# Designing an antibody against a MoaD/ThiS family protein

One helical glutamate on the target, a MoaD/ThiS family protein from Eubacteriales, sits among a tyrosine, an arginine, a tryptophan and a histidine of the starting antibody Fv.

Target sequence: MITVKYIGLYSDLAGITEEKLEIPAEGTTARQLAIELCERFGPEFEHVVFESNRSGWSCAMFINGRAASMKSPIQDGNVITITYQLEGGD

Starting Fv: VH: EVQLVQSGAEVKKPGASVKVSCEASGYFLTNLIINWVRQATGQGPEWMGWMELGSGDTGYAQKFQGRVTLTGDTSISTAYMELSSLRSEDTAVYYCARQWTNKARGIKYGFHLWGRGTLVTVSS VL: DIVMTQSPSILSASVGDRVTITCRASQTIGDNLAWYQQKPAEAPKLLIYKASYLKSGVPSRFSGSGSGTEFTLTISSLQPDDFGIYYCQQYDGDTNNFGQGTKVEIK

Modelled complex:
């Protein structure tokens, strides 16, 4: 089981704030999870998660508090947060 | 990526049944709505029914009620369409298609992902 | 049962033409309408959902309008890749019926 949290607009477009999901025993990737969530929640959610043709993020995804790339592994027990991209802090 | 992989072409005699499979490849979540659509040569698509893979819930087009059975196996993410008492008029390409649905918001969208189709030929 | 009726059945046009296809529902379906394009020997491809929203990756020359019972698909400047058959589909309530199709062919 993983926990997925949706912040602000992402919660509005998903229709929920948080959920627990089963993932494969071998895990998944941040990209694969995002694809599955977009398939679940529809095109408005996808528009704010991915850039055109799923070429990059339009959101930020955090795995246990660390920013994720599309290739980042997701394992059982992880806490995933989907939120706005952050401006670079200097 | 995600895709729908259908079973191969079938040749059947009148009165037989056919069962077409549709594997939802690249998905690990099981709450999928799969629709079935057939299309005879030179004709428009004909919606047959839907099935939700996780729950087993179904809905059928009135024309096919009693002849079509939609089932699934969540352990292999596969939906099945069985059409019984086949006639020559049932010769068509049979498609499975995924419908976007946001259940939490109660919103449905179009069929965004289609299988490549399965030709079923019914001839004596 | 909701019946979807398209017009015209066949449309002859040239590259660059503005093409308009209509779809009428036998009862109100709100905006629960999709448009599809089909090429020979291929599955239908979703162009527009919720009557007017363009699926990602579909060229901006495609647009949809309408609600209730009358709907329109417009191609603002027909391209060679746009020849094919177009279908509307309702997905209001528990059914998902298609129109009979409109063939767009080269003049």
């Amino acid at each position: 089981m993983i926990t997925v949290k949706y912040i602000g607009l992402y919660s509005d477009l998903a229709g929920i704030t948080e959920e627990k999901l089963e993932i494969p025993a071998e895990g998944t990737t941040a990209r694969q999870l995002a694809i599955e969530l977009c398939e679940r929640f529809g095109p408005e959610f996808e528009h704010v998660v991915f850039e055109s043709n799923r070429s990059g993020w339009s959101c930020a995804m955090f795995i246990n508090g660390r920013a994720a790339s599309m290739k980042s592994p997701i394992q059982d027990g992880n806490v995933i947060t989907i939120t706005y991209q952050l401006e670079g802090g200097d | 990526e995600v895709q729908l992989v259908q079973s191969g072409a079938e040749v059947k005699k009148p009165g037989a049944s056919v069962k077409v499979s549709c594997e939802a490849s690249g998905y690990f979540l099981t709450n999928l709505i799969i629709n079935w659509v057939r299309q005879a040569t030179g004709q428009g698509p004909e919606w047959m029914g839907w099935m939700e893979l996780g729950s087993g819930d179904t809905g059928y087009a009135q024309k096919f009620q009693g002849r079509v059975t939609l089932t699934g196996d969540t352990s292999i993410s596969t939906a099945y369409m069985e059409l019984s008492s086949l006639r020559s008029e049932d010769t068509a390409v049979y498609y499975c298609a995924r419908q976007w649905t946001n259940k939490a918001r109660g919103i449905k969208y179009g069929f965004h992902l289609w299988g490549r189709g399965t030709l079923v030929t019914v001839s004596s | 049962d909701i019946v979807m009726t398209q017009s015209p059945s066949i449309l002859s046009a040239s590259v660059g033409d503005r093409v308009t296809i209509t779809c009428r529902a036998s009862q109100t379906i709100g905006d629960n309408l999709a448009w599809y394009q089909q090429k020979p020997a291929e599955a239908p491809k979703l162009l527009i959902y919720k009557a007017s929203y363009l699926k990602s990756g579909v060229p901006s020359r495609f647009s949809g309008s309408g609600s209730g019972t009358e709907f329109t698909l417009t191609i603002s400047s027909l391209q060679p890749d746009d020849f094919g058959i177009y279908y509307c589909q309702q997905y209001d309530g528990d059914t998902n019926n298609f129109g009979q199709g409109t063939k767009v062919e080269i003049k």

That glutamate is E39. Numbering runs sequentially along each chain, without an antibody scheme. Nothing here was measured: structures and outcomes alike are computed predictions. Each variant is compared with its parent, the best design so far, which it replaces only by improving on it.

## 1. Heavy-chain R105A

Q: What happens when this CDR-H3 arginine is trimmed to alanine?

A: R105A weakens predicted binding. Arginine lies against target L13, A14 and G15 and hydrogen-bonds to the L13 backbone, whereas alanine makes no lasting contact. Other links also go, including the salt bridge from heavy-chain E1 to target R54.

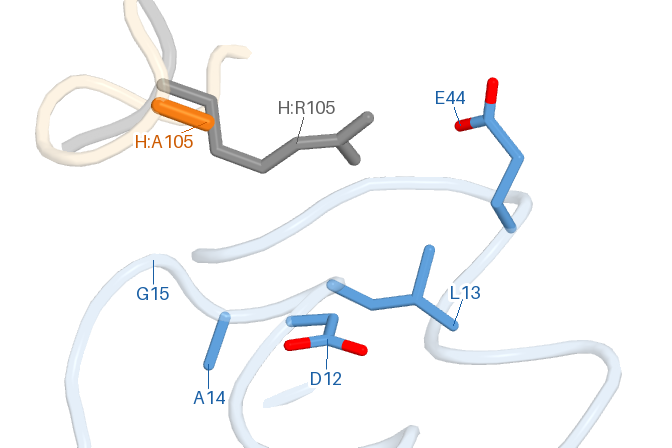
Heavy-chain R105A near target L13, A14 and G15, with the old side chain gray, the new one orange and the target blue. These views use one predicted model apiece and draw its polar contacts as dashes; only those that persist from model to model count as bonds in the text.

## 2. Heavy-chain R98I

Q: How does isoleucine fare at the base of CDR-H3?

A: Predicted binding is much weaker with R98I. Arginine donates a hydrogen bond to the backbone of target E39, which isoleucine's side chain cannot do. The variant cannot be placed reliably on the target, suggesting that arginine anchors the loop.

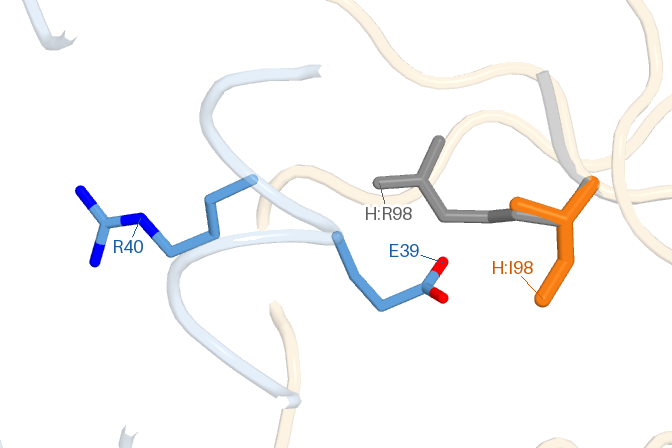
Heavy-chain R98I laid onto the parent's pose, beside target E39 and R40.

## 3. Heavy-chain F28K

Q: What follows from exchanging this CDR-H1 ring for lysine?

A: F28K gives weaker predicted binding. Phenylalanine nestles among target I23, P24, T28, Q32, L33 and E36. Lysine keeps the backbone hydrogen bond to E36 but rests only against P24 and Q32, probably because a slim, charged chain fills this partly nonpolar patch poorly.

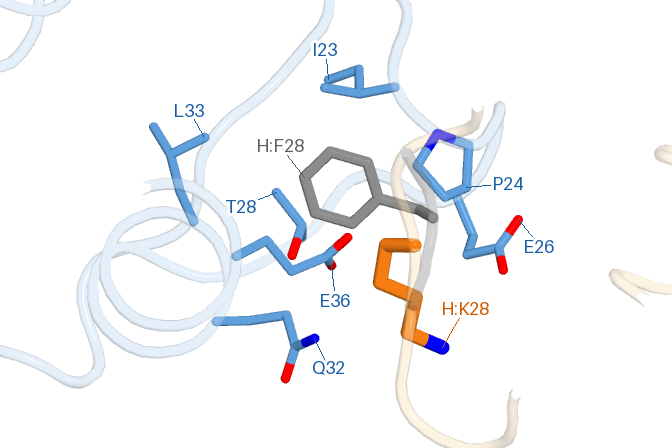
Heavy-chain F28K among target I23, P24, Q32, L33 and E36.

## 4. Heavy-chain R105N

Q: How does a neutral amide compare with this arginine?

A: With R105N, predicted binding is weaker. Asparagine seems too short to keep arginine's hold on target L13 through G15. Contacts shift elsewhere: heavy-chain W100 reaches target E46, for instance, while heavy-chain N102 loses its bond to target A14.

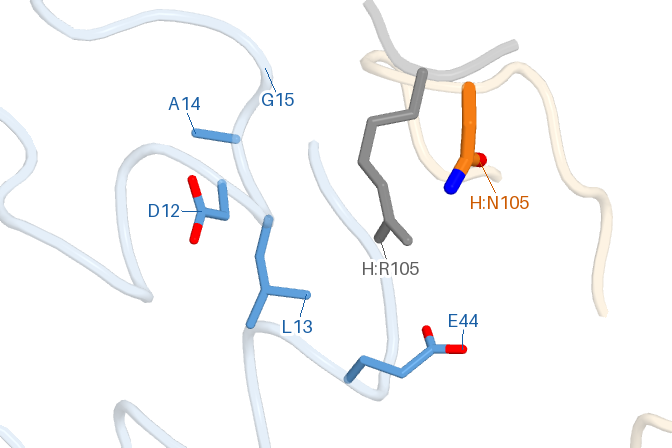
Heavy-chain R105N beside target L13, A14 and G15.

## 5. Heavy-chain W100R

Q: What does a positive charge do in place of the CDR-H3 tryptophan?

A: W100R makes predicted binding weaker. Tryptophan covers target E39, G42 and P43. Arginine forms salt bridges with target E39 and E46, but leaves P43 and approaches the target's positive R54. Lost packing and repulsion may outweigh the new bridges.

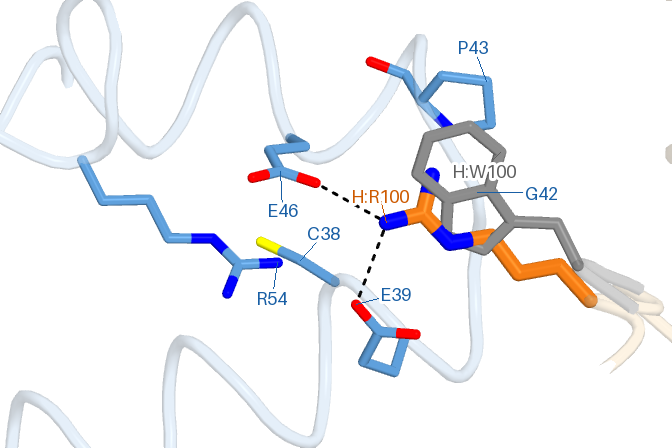
Heavy-chain W100R with target E39, P43, E46 and R54.

## 6. Heavy-chain N102M

Q: What if this CDR-H3 asparagine becomes methionine?

A: Predicted binding is far weaker for N102M. Asparagine hydrogen-bonds to the backbone of target L13, A14 and F41 and leans on F41. Methionine lacks the amide for such bonding, and no dependable bound arrangement emerges.

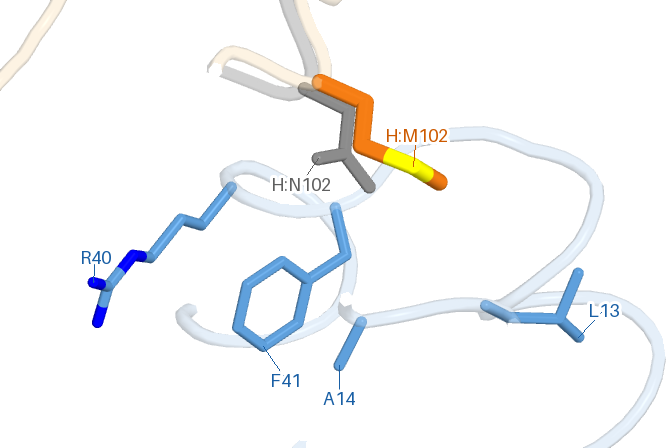
Heavy-chain N102M near target L13, A14 and F41.

## 7. Heavy-chain Y27Q

Q: What is the effect of glutamine replacing this CDR-H1 tyrosine?

A: Y27Q leaves predicted binding about the same, so the parent stays. Glutamine still touches target E36 but gives up tyrosine's packing and hydrogen bond with target E39. Heavy-chain R98 trades its bond to the E39 backbone for packing and a salt bridge, which may compensate.

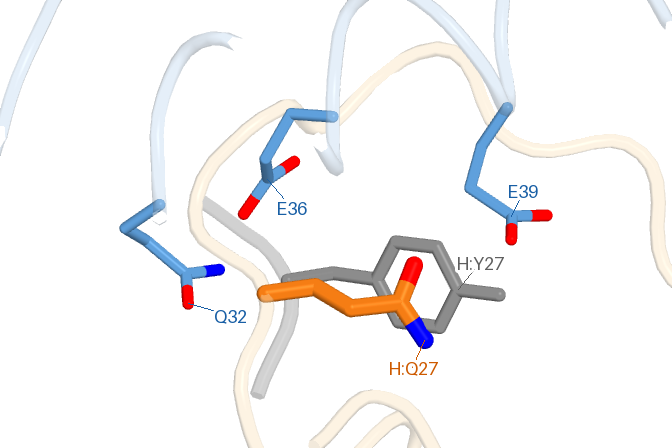
Heavy-chain Y27Q beside target Q32, E36 and E39.

## 8. Heavy-chain N102L

Q: How does leucine, similar in shape to asparagine, perform here?

A: N102L greatly weakens predicted binding. Leucine's side chain cannot reproduce the bonds to target L13, A14 and F41, and the antibody's placement becomes uncertain. Together with methionine, this suggests that the position needs polarity as well as fit.

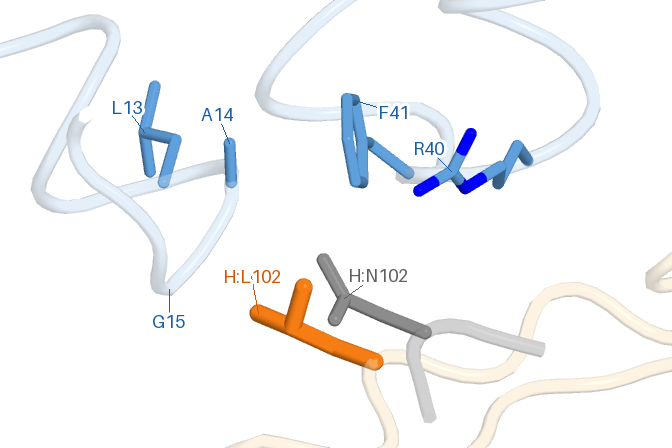
Heavy-chain N102L with target L13, A14 and F41.

## 9. Heavy-chain R105D

Q: What does reversing this residue's charge do?

A: Much weaker predicted binding follows R105D. Where arginine lies along target L13 through G15, aspartate yields no trustworthy complex. It is short, and repulsion from nearby target D12 and E44 could explain why it fares worse than alanine or asparagine.

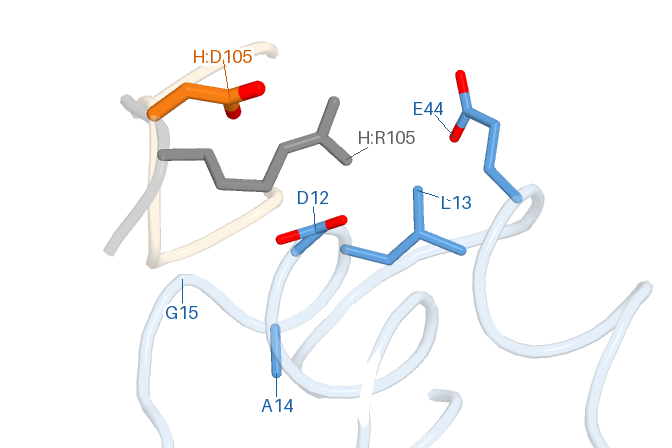
Heavy-chain R105D near target D12, L13 and E44.

## 10. Heavy-chain A104N

Q: What if this CDR-H3 alanine becomes asparagine?

A: Predicted binding is stronger with A104N, and this variant becomes the parent. Alanine only touches target G15, while asparagine also hydrogen-bonds to the backbone of target A14. That bond plausibly explains the gain, even though heavy-chain R105 loses its bond to target L13.

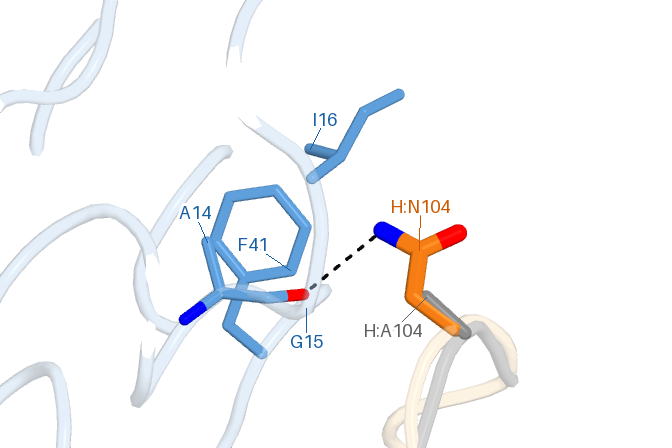
Heavy-chain A104N beside target A14, G15 and I16.

## 11. Heavy-chain T101N

Q: How does exchanging one small polar residue for another in CDR-H3 turn out?

A: T101N strengthens predicted binding and joins A104N in the parent. Threonine and asparagine both merely graze target R40, so the contacts do not explain the gain.

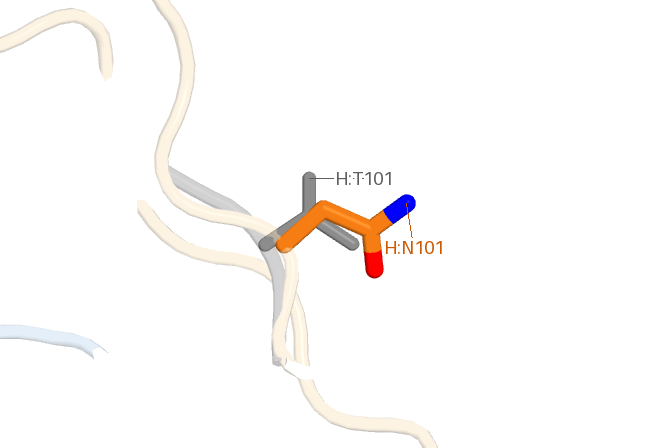
Heavy-chain T101N, with no target residue close enough to draw.

## 12. Heavy-chain W100F

Q: How does a smaller aromatic ring compare with tryptophan?

A: For W100F, predicted binding is weaker. Phenylalanine meets target E39, G42 and P43 just as tryptophan does, so no lost partner accounts for this. Tryptophan's broader ring may cover them more fully.

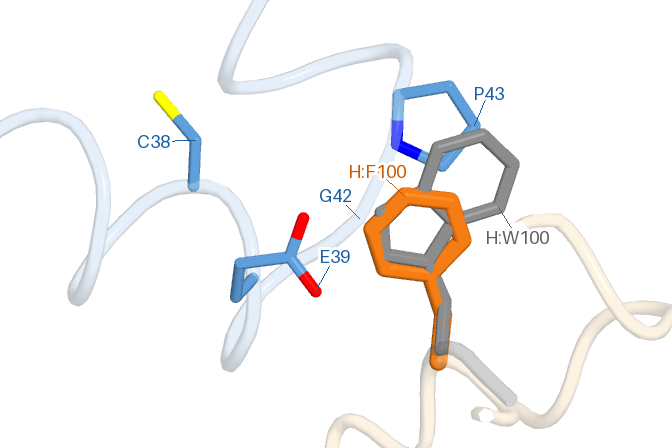
Heavy-chain W100F with target E39, G42 and P43.

## 13. Heavy-chain G26R

Q: What comes of putting arginine at this CDR-H1 glycine?

A: Predicted binding is essentially unchanged by G26R, which is not kept. Glycine's backbone hydrogen-bonds to target Q32, whereas arginine only brushes Q32 and E36. Heavy-chain Y27 and F28 also lose some contact, perhaps offset by a new salt bridge from heavy-chain R105 to target E44.

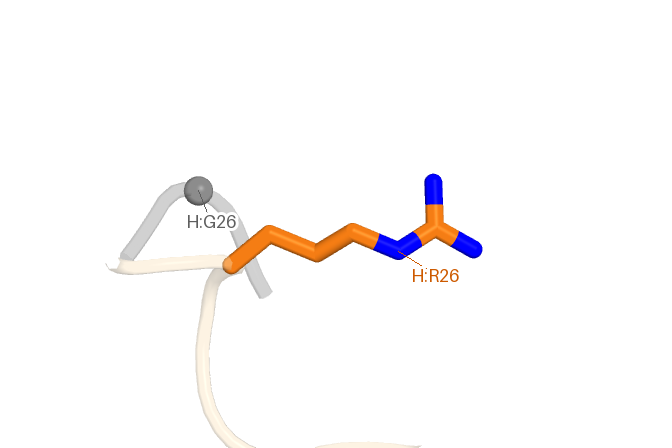
Heavy-chain G26R, with no target residue near enough to show.

## 14. Heavy-chain R105Q

Q: How does the longer amide, glutamine, fare at this position?

A: R105Q results in weaker predicted binding. Glutamine keeps arginine's contact with target L13 and G15 and adds a hydrogen bond to the target's D12 backbone, but loses A14. The new bond apparently cannot replace arginine's reach and charge.

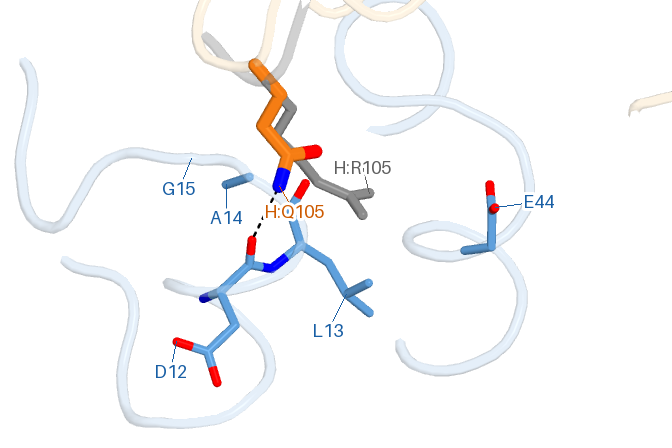
Heavy-chain R105Q beside target D12, L13, A14 and G15.

## 15. Heavy-chain F28T

Q: What happens when threonine takes this ring's place?

A: Predicted binding weakens with F28T. Threonine retains target P24 and T28 and adds a hydrogen bond to target E36, but no longer fits against I23, Q32, L33 or E36. As with lysine, reduced packing is the likely cost.

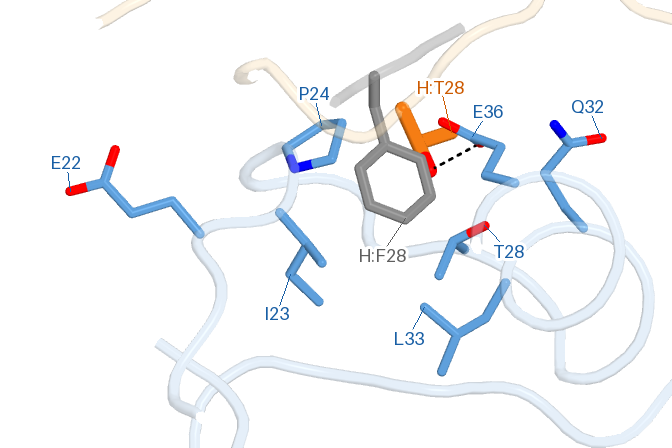
Heavy-chain F28T among target I23, P24, T28, L33 and E36.

## 16. Heavy-chain L29A

Q: What does shortening this CDR-H1 leucine do?

A: L29A makes little difference to predicted binding, and the parent keeps leucine. Packing against target L21, E36 and R40 disappears, while the binder's backbone still hydrogen-bonds to E36. The side chain therefore seems to contribute little.

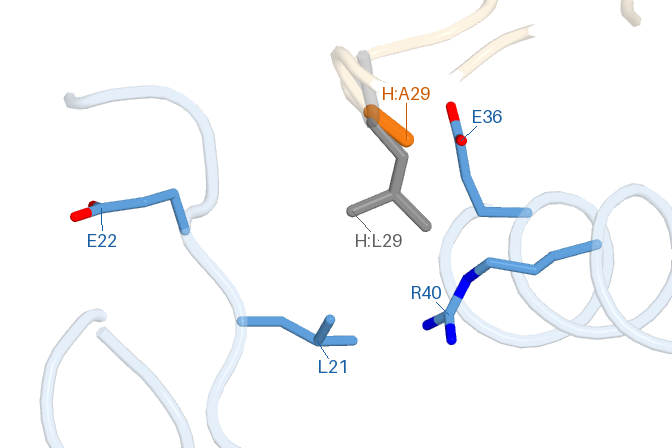
Heavy-chain L29A near target L21, E36 and R40.

## 17. Heavy-chain R105S

Q: How does a small hydroxyl side chain compare with arginine?

A: Predicted binding comes out weaker for R105S. Serine has no persistent contact to replace arginine's with target L13 through G15, probably for lack of reach. Nearby, heavy-chain N102 switches a hydrogen bond from target F41 to A14.

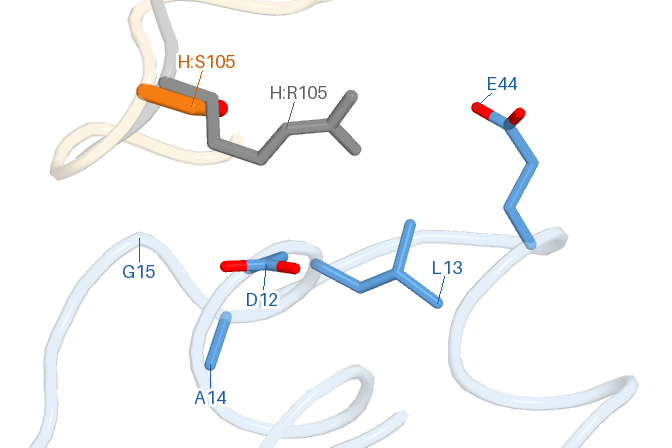
Heavy-chain R105S with target L13, A14 and G15.

## 18. Heavy-chain W100K

Q: What if lysine replaces the tryptophan?

A: W100K leaves predicted binding far weaker. Lysine stays against target E39 and G42 and forms a salt bridge with target E46, but loses P43. Heavy-chain E1 also loses its bridge to target R31. Added charge again appears a poor substitute for a broad ring.

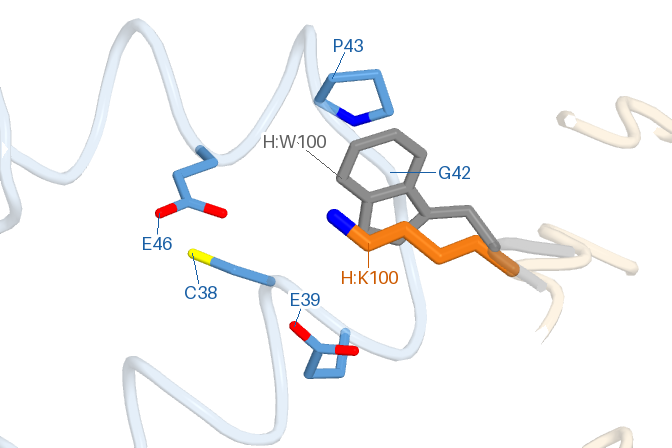
Heavy-chain W100K beside target E39, G42, P43 and E46.

## What this target wants

The best design carries heavy-chain T101N and A104N, and its predicted binding is much stronger than that of the starting Fv.

Final Fv: VH: EVQLVQSGAEVKKPGASVKVSCEASGYFLTNLIINWVRQATGQGPEWMGWMELGSGDTGYAQKFQGRVTLTGDTSISTAYMELSSLRSEDTAVYYCARQWNNKNRGIKYGFHLWGRGTLVTVSS VL: DIVMTQSPSILSASVGDRVTITCRASQTIGDNLAWYQQKPAEAPKLLIYKASYLKSGVPSRFSGSGSGTEFTLTISSLQPDDFGIYYCQQYDGDTNNFGQGTKVEIK

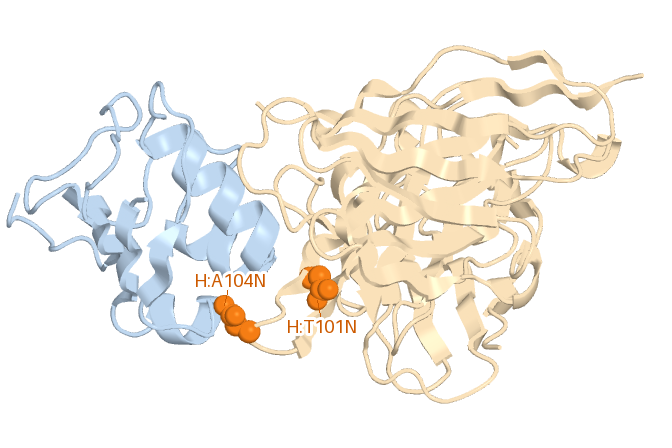
The final complex, with the target pale blue, the binder pale orange and the changed side chains as orange spheres.

The confidently modelled interface rests mainly on CDR-H3 and CDR-H1. Light-chain Y49 and S56 add contacts with target P43 and the N53 backbone, respectively.

The predictions favor hydrogen-bond donors facing the target's backbone: heavy-chain R98 at target E39, where it also forms a salt bridge, heavy-chain N102 at target L13 and F41, and heavy-chain N104 at target A14. They also favor aromatic packing, with heavy-chain F28 against target I23, P24 and L33, and heavy-chain W100 across target E39, G42 and P43. At heavy-chain 105, arginine outperforms every replacement tried, and at 101 asparagine is preferred to threonine for unclear reasons.

Heavy-chain positions 26, 27 and 29 each tolerate the edit tried there. The predictions argue against trading the rings at heavy-chain 28 and 100 for polar contacts, and most strongly against nonpolar side chains at 98 or 102, lysine at 100 and aspartate at 105.